Researcher: A phenylalanine on a loop, next to a histidine, stands out at this site on RimM, a ribosome maturation factor from a Flavobacteriales bacterium.

The target is: MKNNNPYFLGKVYKLHGYKGKVNIFNETDVILDFPNIKYLFIDINSELIPYYVDTISLKKKSIILVKFEDVNSENEAKKLLNCKIYIDKSNFKKKSQSSKKILGYTVEDKNYGILGKVIEIDTQTPQSLLYIKNNNNYPICIPLHEHFIKKINDEDQVITSLIPIELLEINKNSQ

The starting minibinder, 79 residues long, is: NLSRSEKVWRKLLRLFIGLFIAIPEVRSSKGSSSSEERKSVKAKKKETLQELERLGKKNKDNPEIVQQAEKVEKVVKKL

Co-folded model of the target and the binder:
């Protein structure tokens, strides 16, 4: 059976501790299904070699902390520095949204008109939050949630929103 | 890059949004909620109000944060 090409995830950019853990910088905008990731491919001498994962978690927004099963020392982990990491696409979460590609999109609300452009996406919690800025006003925050985000038009780079008054009331006033 | 006041304000926003999204009428256009859903939202509302009070007291020397916490508290009580 022929597999699809694995998807480029990022690179090992530094070690973590003395027992073989490494930090991978995630260069993608895909959302990963961390509990189900059992292995990653490491590019070694132009060959994609599967390495099984003991633990894998999100350390920071784009930083993945990995302990590979057979990498147990600092010296072994040093061999992985700057290696390219690939992942099987089956480990992607299926979402209606792709957070990084909507940066800069214009948000137009059905009731309030143009709210501004997406300047930041906060994914620190399970509910992603959009920060939207219009000129010198303080950014307003709305959840990236189907109840509030009705349409994402990638061709026009426009998001159509329908936000309730409570979200406007709670957001910090500019000035 | 964010000031301490902005960091606390973002925590207040996360607390509000977490509760607001948990309310069945906001998450769904469907009608009534179950008794168990109403009890869960009530518990989450109580926890949210407690954390808002804690954050306001912890930052009592910053009038902007105190004002922001009171603003969020007023809206939460109406939910």

How do they meet?

Modeller: Every structure and outcome here is a model's prediction, plausible but unverified by experiment. The binder's first helix lays Leu13, Phe16, Ile17, Phe20 and Ile21 across a largely nonpolar target surface running from Ile170 to that phenylalanine, Phe148. Binder Arg10 and Arg14 pair with target Glu120 and Asp122, and the third helix also covers target Ile170.

Researcher: Each candidate edits the incumbent, the best binder so far. What is the verdict on glutamate 6 to lysine, isoleucine 21 to tyrosine and glutamate 64 to leucine?

Modeller: Predicted to be highly detrimental. No reliable pose emerges, so only the old contacts offer clues. Tyrosine may be too bulky where Ile21 meets target Phe148, and leucine cannot keep Glu64's salt bridge to target Lys172.

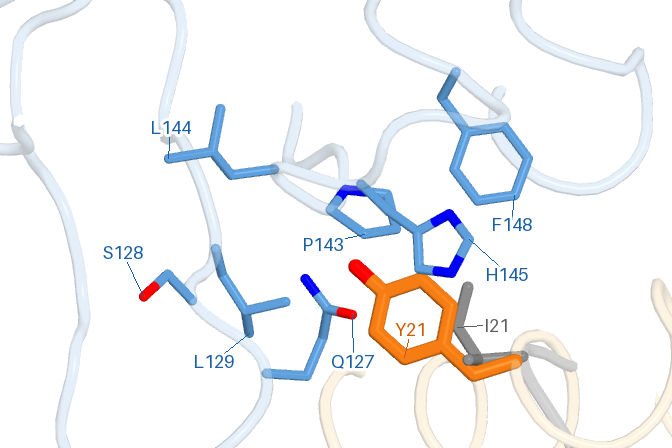
Isoleucine 21 to tyrosine, overlaid on the earlier pose near target Pro143, His145 and Phe148, with the old side chain gray, the new orange and target residues blue. Each close-up shows one of several predicted models, with close polar atoms joined by dashes; a bond that most other predictions lack is treated as absent in the text.

Researcher: If the incumbent acquires proline 24 to leucine, serine 40 to alanine and valine 41 to leucine, which way does binding move?

Modeller: Upward, most likely, and this becomes the incumbent. Pro24 has no lasting target contact, whereas Leu24 rests against target His147 and Phe148, although binder Val26 loses its hold on both. Positions 40 and 41, in the second helix, stay clear of the target. Leucine's reach and better helix-forming ability plausibly help, though the edits come together.

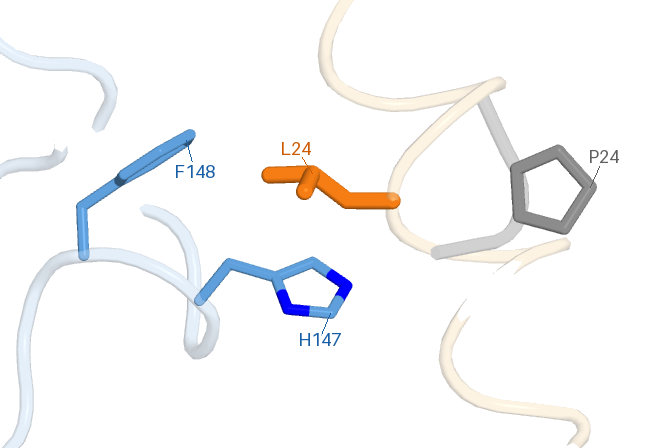
Proline 24 to leucine, beside target His147 and Phe148.

Researcher: Describe the affinity change from arginine 10 to glutamate, serine 28 to glycine and valine 75 to leucine.

Modeller: Predicted affinity falls steeply. The charge reversal is a likely culprit: Arg10's salt bridge to target Glu120 goes, and Glu10 sits near the similarly negative target Asp122. In the third helix, Leu75 keeps target Ile170 but loses Glu166.

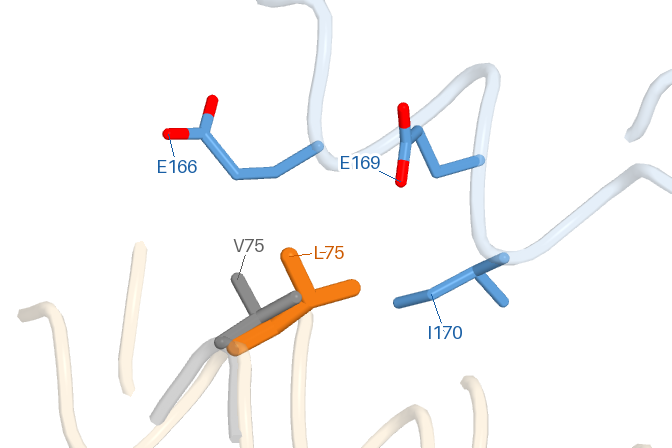
Valine 75 to leucine, with the old binder overlaid on the new pose, near target Glu166, Glu169 and Ile170.

Researcher: Should I expect leucine 24 to tyrosine and lysine 71 to glutamate to change binding?

Modeller: Yes, for the worse, by prediction. Tyr24 meets the same target His147 and Phe148, and position 71 only grazes the target either way, so the contacts explain little. Added negative charge near target Glu169 might contribute.

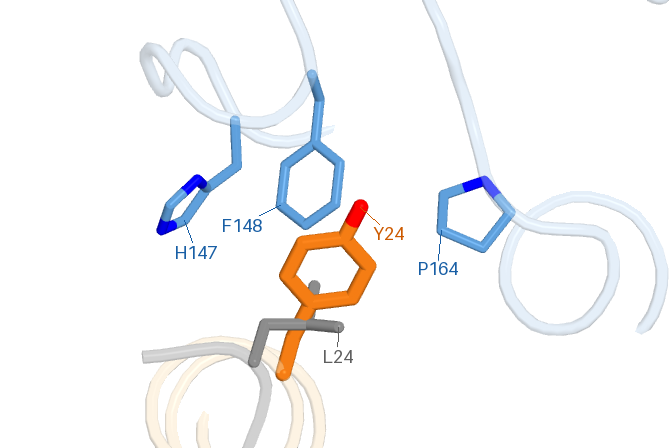
Leucine 24 to tyrosine, near target His147, Phe148 and Pro164.

Researcher: I need a binder at least as good as the incumbent. Do glutamate 6 to serine, arginine 14 to tyrosine and lysine 71 to arginine clear that bar?

Modeller: No, the candidate is predicted to fall far short. Tyr14 leans on target Thr125 and Pro126 but cannot replace the salt bridge to Asp122. Ser6 drops Glu6's hydrogen bond to target Tyr138, while Arg71 remains marginal. Those lost polar links probably matter.

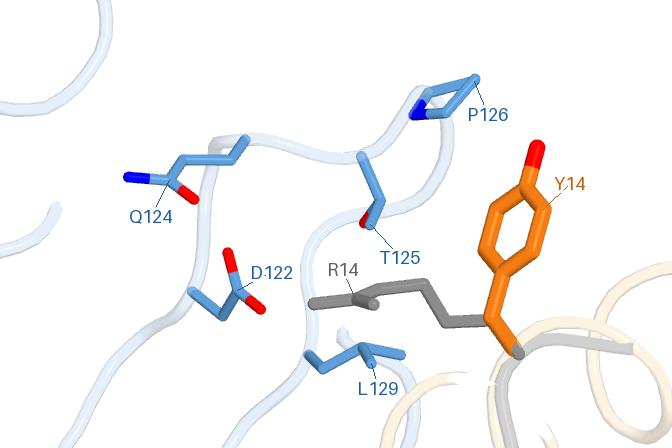
Arginine 14 to tyrosine, near target Asp122, Thr125 and Pro126.

Researcher: Your verdict on leucine 13 to glutamine, isoleucine 21 to arginine and lysine 78 to proline?

Modeller: Severely detrimental in the model, with no trustworthy pose. In the incumbent, Leu13 covers target Cys141 and Ile170, Ile21 sits against target Gln127, His145 and Phe148, and Lys78 pairs with target Glu169. Charge at 21 or a helix-breaking proline could be responsible, but the effects are inseparable.

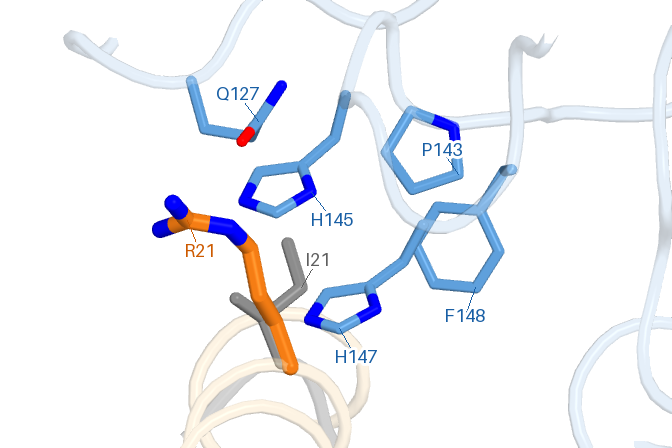
Isoleucine 21 to arginine, overlaid on the earlier pose near target Gln127, His145 and Phe148.

Researcher: Where would binding go with arginine 14 to methionine and isoleucine 21 to leucine?

Modeller: Downward, most likely. Uncharged Met14 gives up target Asp122 for Pro50 and Thr125, and Leu21 trades target Gln127 for His147. The pose shifts, pulling binder Ile17 off target Leu129, which suggests the original pair helps position the helix.

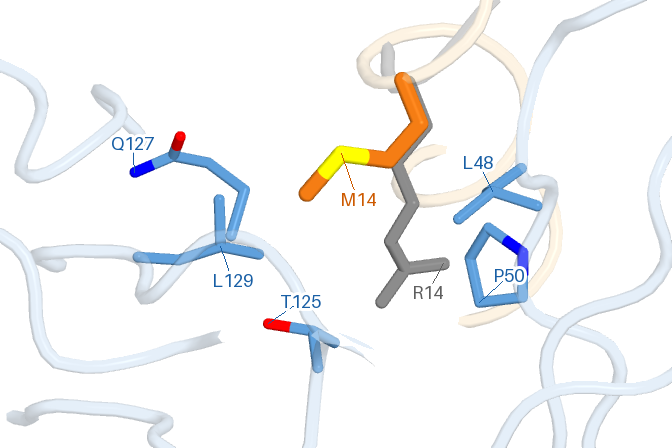
Arginine 14 to methionine, with the old binder overlaid on the new pose, near target Pro50, Thr125 and Leu129.

Researcher: What happens to affinity with leucine 24 to proline and leucine 79 to threonine?

Modeller: Predicted affinity drops sharply. Pro24 keeps target His147 but loses Phe148, as does binder Phe20. The terminal residue 79 only brushes target Glu166 before and after, so uncovering the phenylalanine seems the likelier cause.

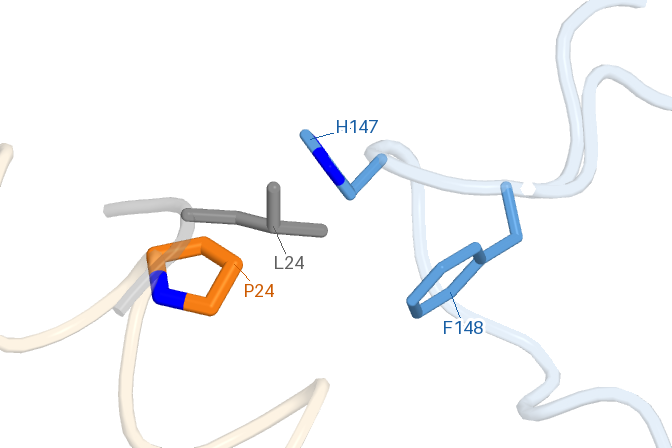
Leucine 24 to proline, beside target His147 and Phe148.

Researcher: Do leucine 13 to arginine, phenylalanine 20 to tyrosine and glutamine 68 to arginine leave binding intact?

Modeller: Yes, about intact in the prediction, and the incumbent stays. Arg13 loses target Ile170 but still lies along Cys141, hydrogen bonding to Asn171 and the Pro139 backbone. Its long stem and polar tip may compensate. Tyr20 keeps the ring's contacts with target Phe148, Pro164 and Glu166, while Arg68 loses a hydrogen bond to the target Ile170 backbone.

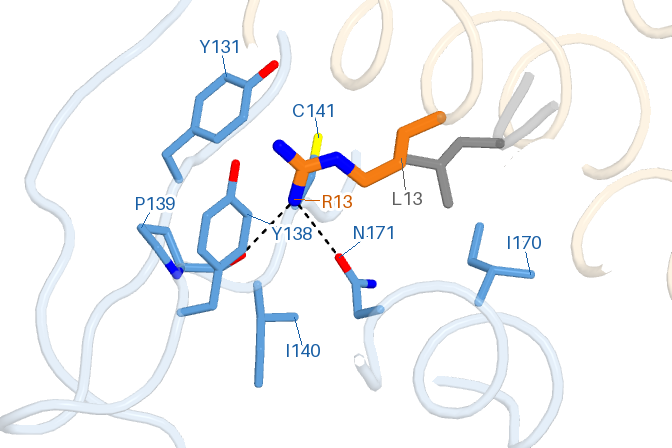
Leucine 13 to arginine, near target Pro139, Cys141, Ile170 and Asn171.

Researcher: Does a candidate with glutamate 6 to arginine, leucine 24 to alanine and lysine 71 to arginine match the incumbent?

Modeller: No, it is expected to fall short. Ala24 touches target His147 but appears too small to reach Phe148. Arg6 contacts target Tyr138 without the former hydrogen bond, and Arg71 settles against target Asn173, apparently without making up the loss.

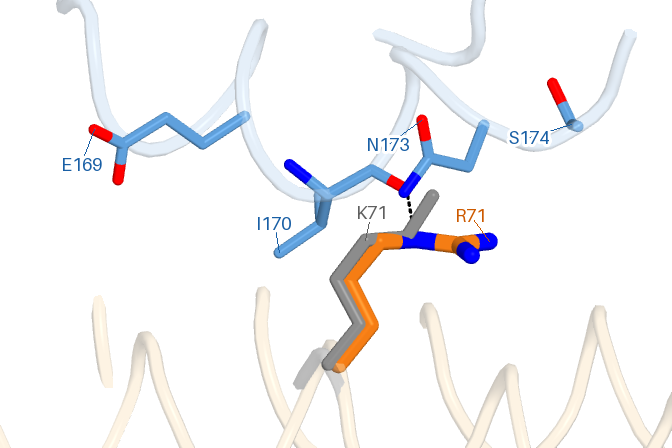
Lysine 71 to arginine, with the old binder overlaid on the new pose, near target Glu169, Ile170 and Asn173.

Researcher: And the verdict on phenylalanine 16 to tyrosine with lysine 71 to leucine?

Modeller: Detrimental, as modelled. Leu71 gains packing against target Ile170 and Asn173, but the pose shifts. Tyr16 keeps target Leu167 and Ile170 while losing Glu166, as does binder Phe20. The added hydroxyl may fit poorly against this target helix.

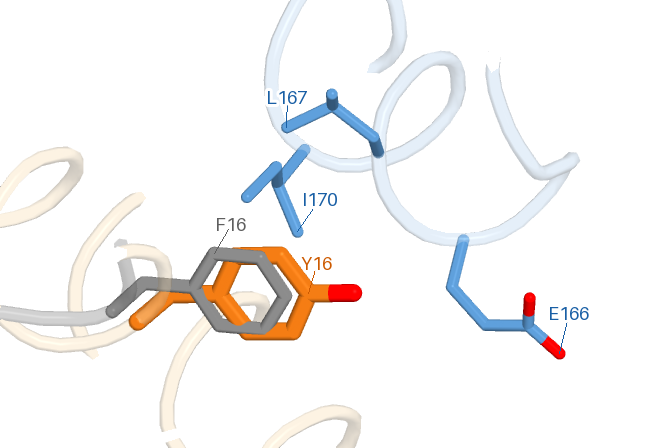
Phenylalanine 16 to tyrosine, with the old binder overlaid on the new pose, near target Glu166, Leu167 and Ile170.

Researcher: Suppose the incumbent takes glutamate 25 to aspartate and lysine 71 to tryptophan. Which way does binding go?

Modeller: Most likely upward, and both edits carry forward. The shorter Asp25, in the first helix, keeps the hydrogen bond to target His147, meets Lys61 and no longer crowds the negative Glu146. Where lysine only grazes, Trp71 lies against target Glu169 and Asn173 and hydrogen bonds to the Glu169 backbone. Either edit could help.

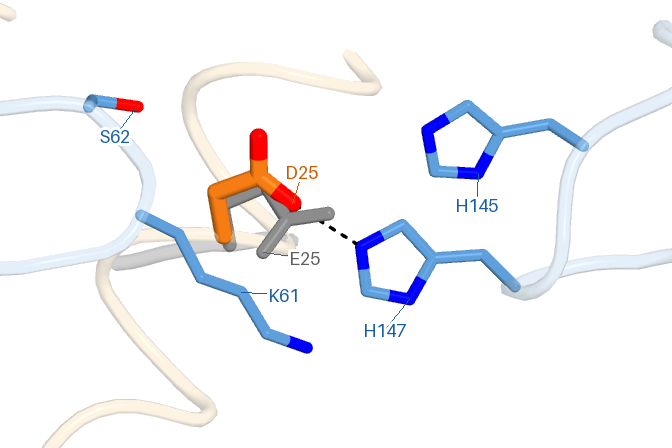
Glutamate 25 to aspartate, with the old binder overlaid on the new pose, near target Lys61 and His147.

Researcher: How does affinity respond to arginine 14 to methionine, now with isoleucine 21 to threonine?

Modeller: Predicted affinity plunges. Arg14 here bridges to target Asp122 and hydrogen bonds to Thr125 and the backbones of Asp122 and Gln127. Methionine keeps only the packing against target Thr125 and Leu129. The smaller Thr21 retains target His145 but loses Gln127 and Phe148, so both edits probably hurt.

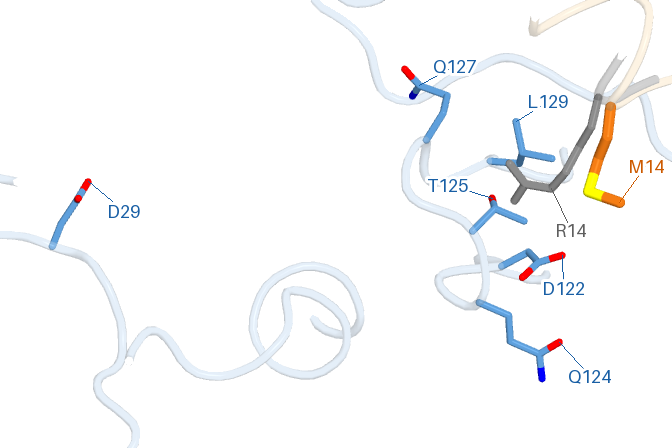
Arginine 14 to methionine, near target Asp122, Thr125, Gln127 and Leu129.

Researcher: Should lysine 30 to glycine, tryptophan 71 to lysine and lysine 78 to arginine alter binding?

Modeller: Predicted binding stays about level, so the incumbent remains. Loop position 30 is out of contact, and Arg78 preserves the salt bridge to target Glu169. Lys71 loses tryptophan's packing and hydrogen bond, hinting that Asp25 matters more to the earlier gain, though the other edits could mask a loss.

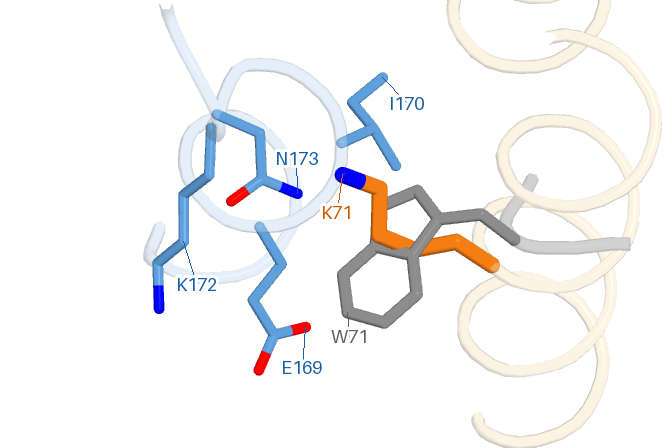
Tryptophan 71 to lysine, near target Glu169, Ile170 and Asn173.

Researcher: Do phenylalanine 16 to glutamine and lysine 78 to phenylalanine meet the incumbent's standard?

Modeller: No, the prediction is far below it, without a dependable pose. Glutamine removes the ring that covers target Glu166, Leu167 and Ile170, and Phe78 cannot form a salt bridge with target Glu169. Salt bridges there come and go even in a level candidate, so I suspect the ring more.

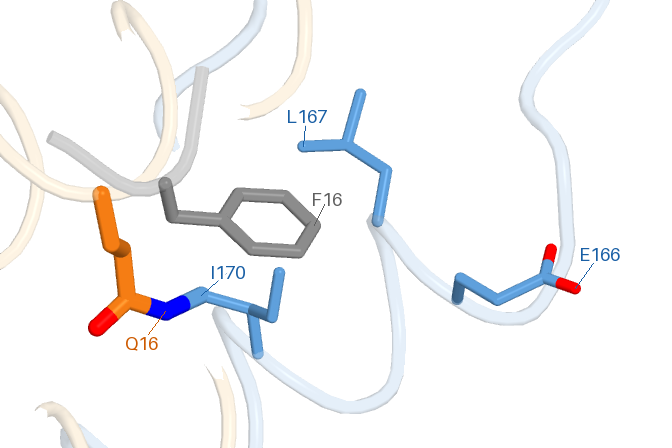
Phenylalanine 16 to glutamine, near target Glu166, Leu167 and Ile170.

Researcher: What verdict for glutamate 47 to arginine and lysine 78 to arginine?

Modeller: Neutral, by prediction, and neither is kept. In the second helix, Glu47 pairs with target Lys11 but also sits near the negative Glu27. Arg47 loses both, so attraction and repulsion may cancel. Arg78 again holds target Glu169.

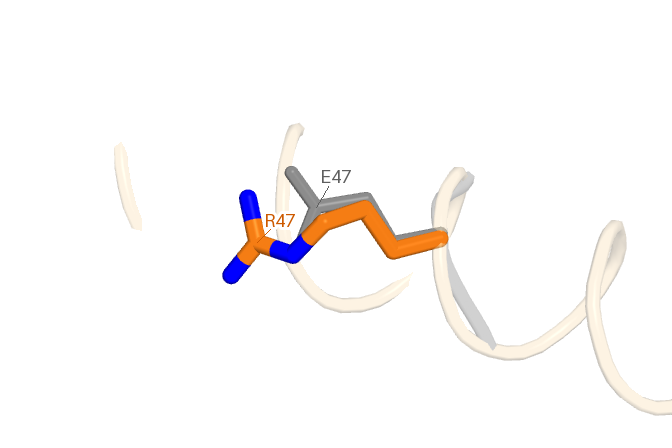
Glutamate 47 to arginine, with the old binder overlaid on the new pose and no target residue close enough to draw.

Researcher: Which direction would alanine 40 to valine and leucine 79 to arginine send binding?

Modeller: Far downward, most likely. Ala40 now nestles against target Phe25, a contact the bulkier valine loses. Arg79 turns packing against target Glu166 into a salt bridge, yet binder Arg14 loses its hydrogen bonds to the target loop. Valine may unseat the binder, though that link is uncertain.

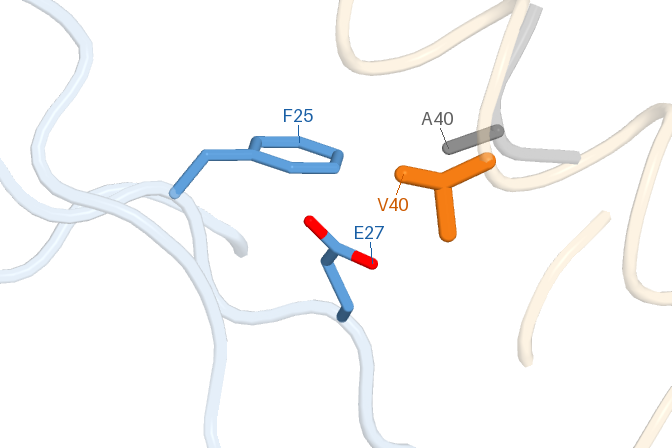
Alanine 40 to valine, with the old binder overlaid on the new pose, near target Phe25 and Glu27.

Researcher: Which design is best overall?

Modeller: The incumbent carrying Leu24, Asp25, Ala40, Leu41 and Trp71. It is predicted to bind far better than the start, with a confidently modelled interface.

Its sequence is: NLSRSEKVWRKLLRLFIGLFIAILDVRSSKGSSSSEERKALKAKKKETLQELERLGKKNKDNPEIVQQAEWVEKVVKKL

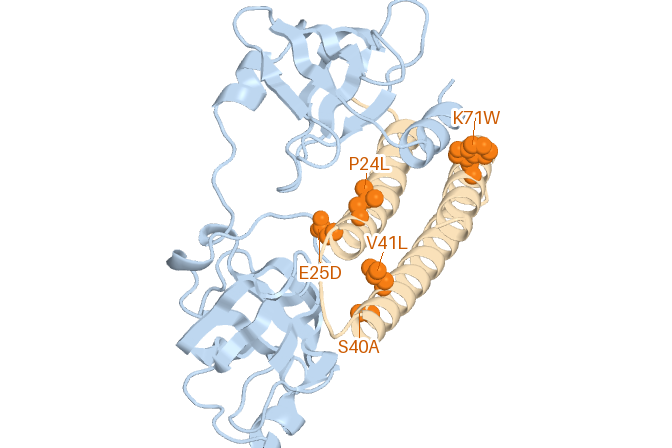
The final complex, with the target pale blue, the binder pale orange and side chains that differ from the start as orange spheres.

Researcher: So what does this target want from a binder?

Modeller: The predictions favor a nonpolar stripe along the first helix: Phe16 against target Leu167 and Ile170, Ile17 against Leu129 and Pro143, and an aromatic residue at 20, Ile21 and Leu24 around Phe148. Alongside it, they favor Arg10 and Arg14 facing target Glu120 and Asp122, Asp25 by target His147, and a small residue at 40 by target Phe25. Within the combinations tried, position 13 accepts arginine, 71 tryptophan or lysine, and 78 either lysine or arginine. They argue against removing the positive charge at 10 or 14, shrinking 24, or putting polar side chains at 16 or 21, though each lesson rests on edits made in groups.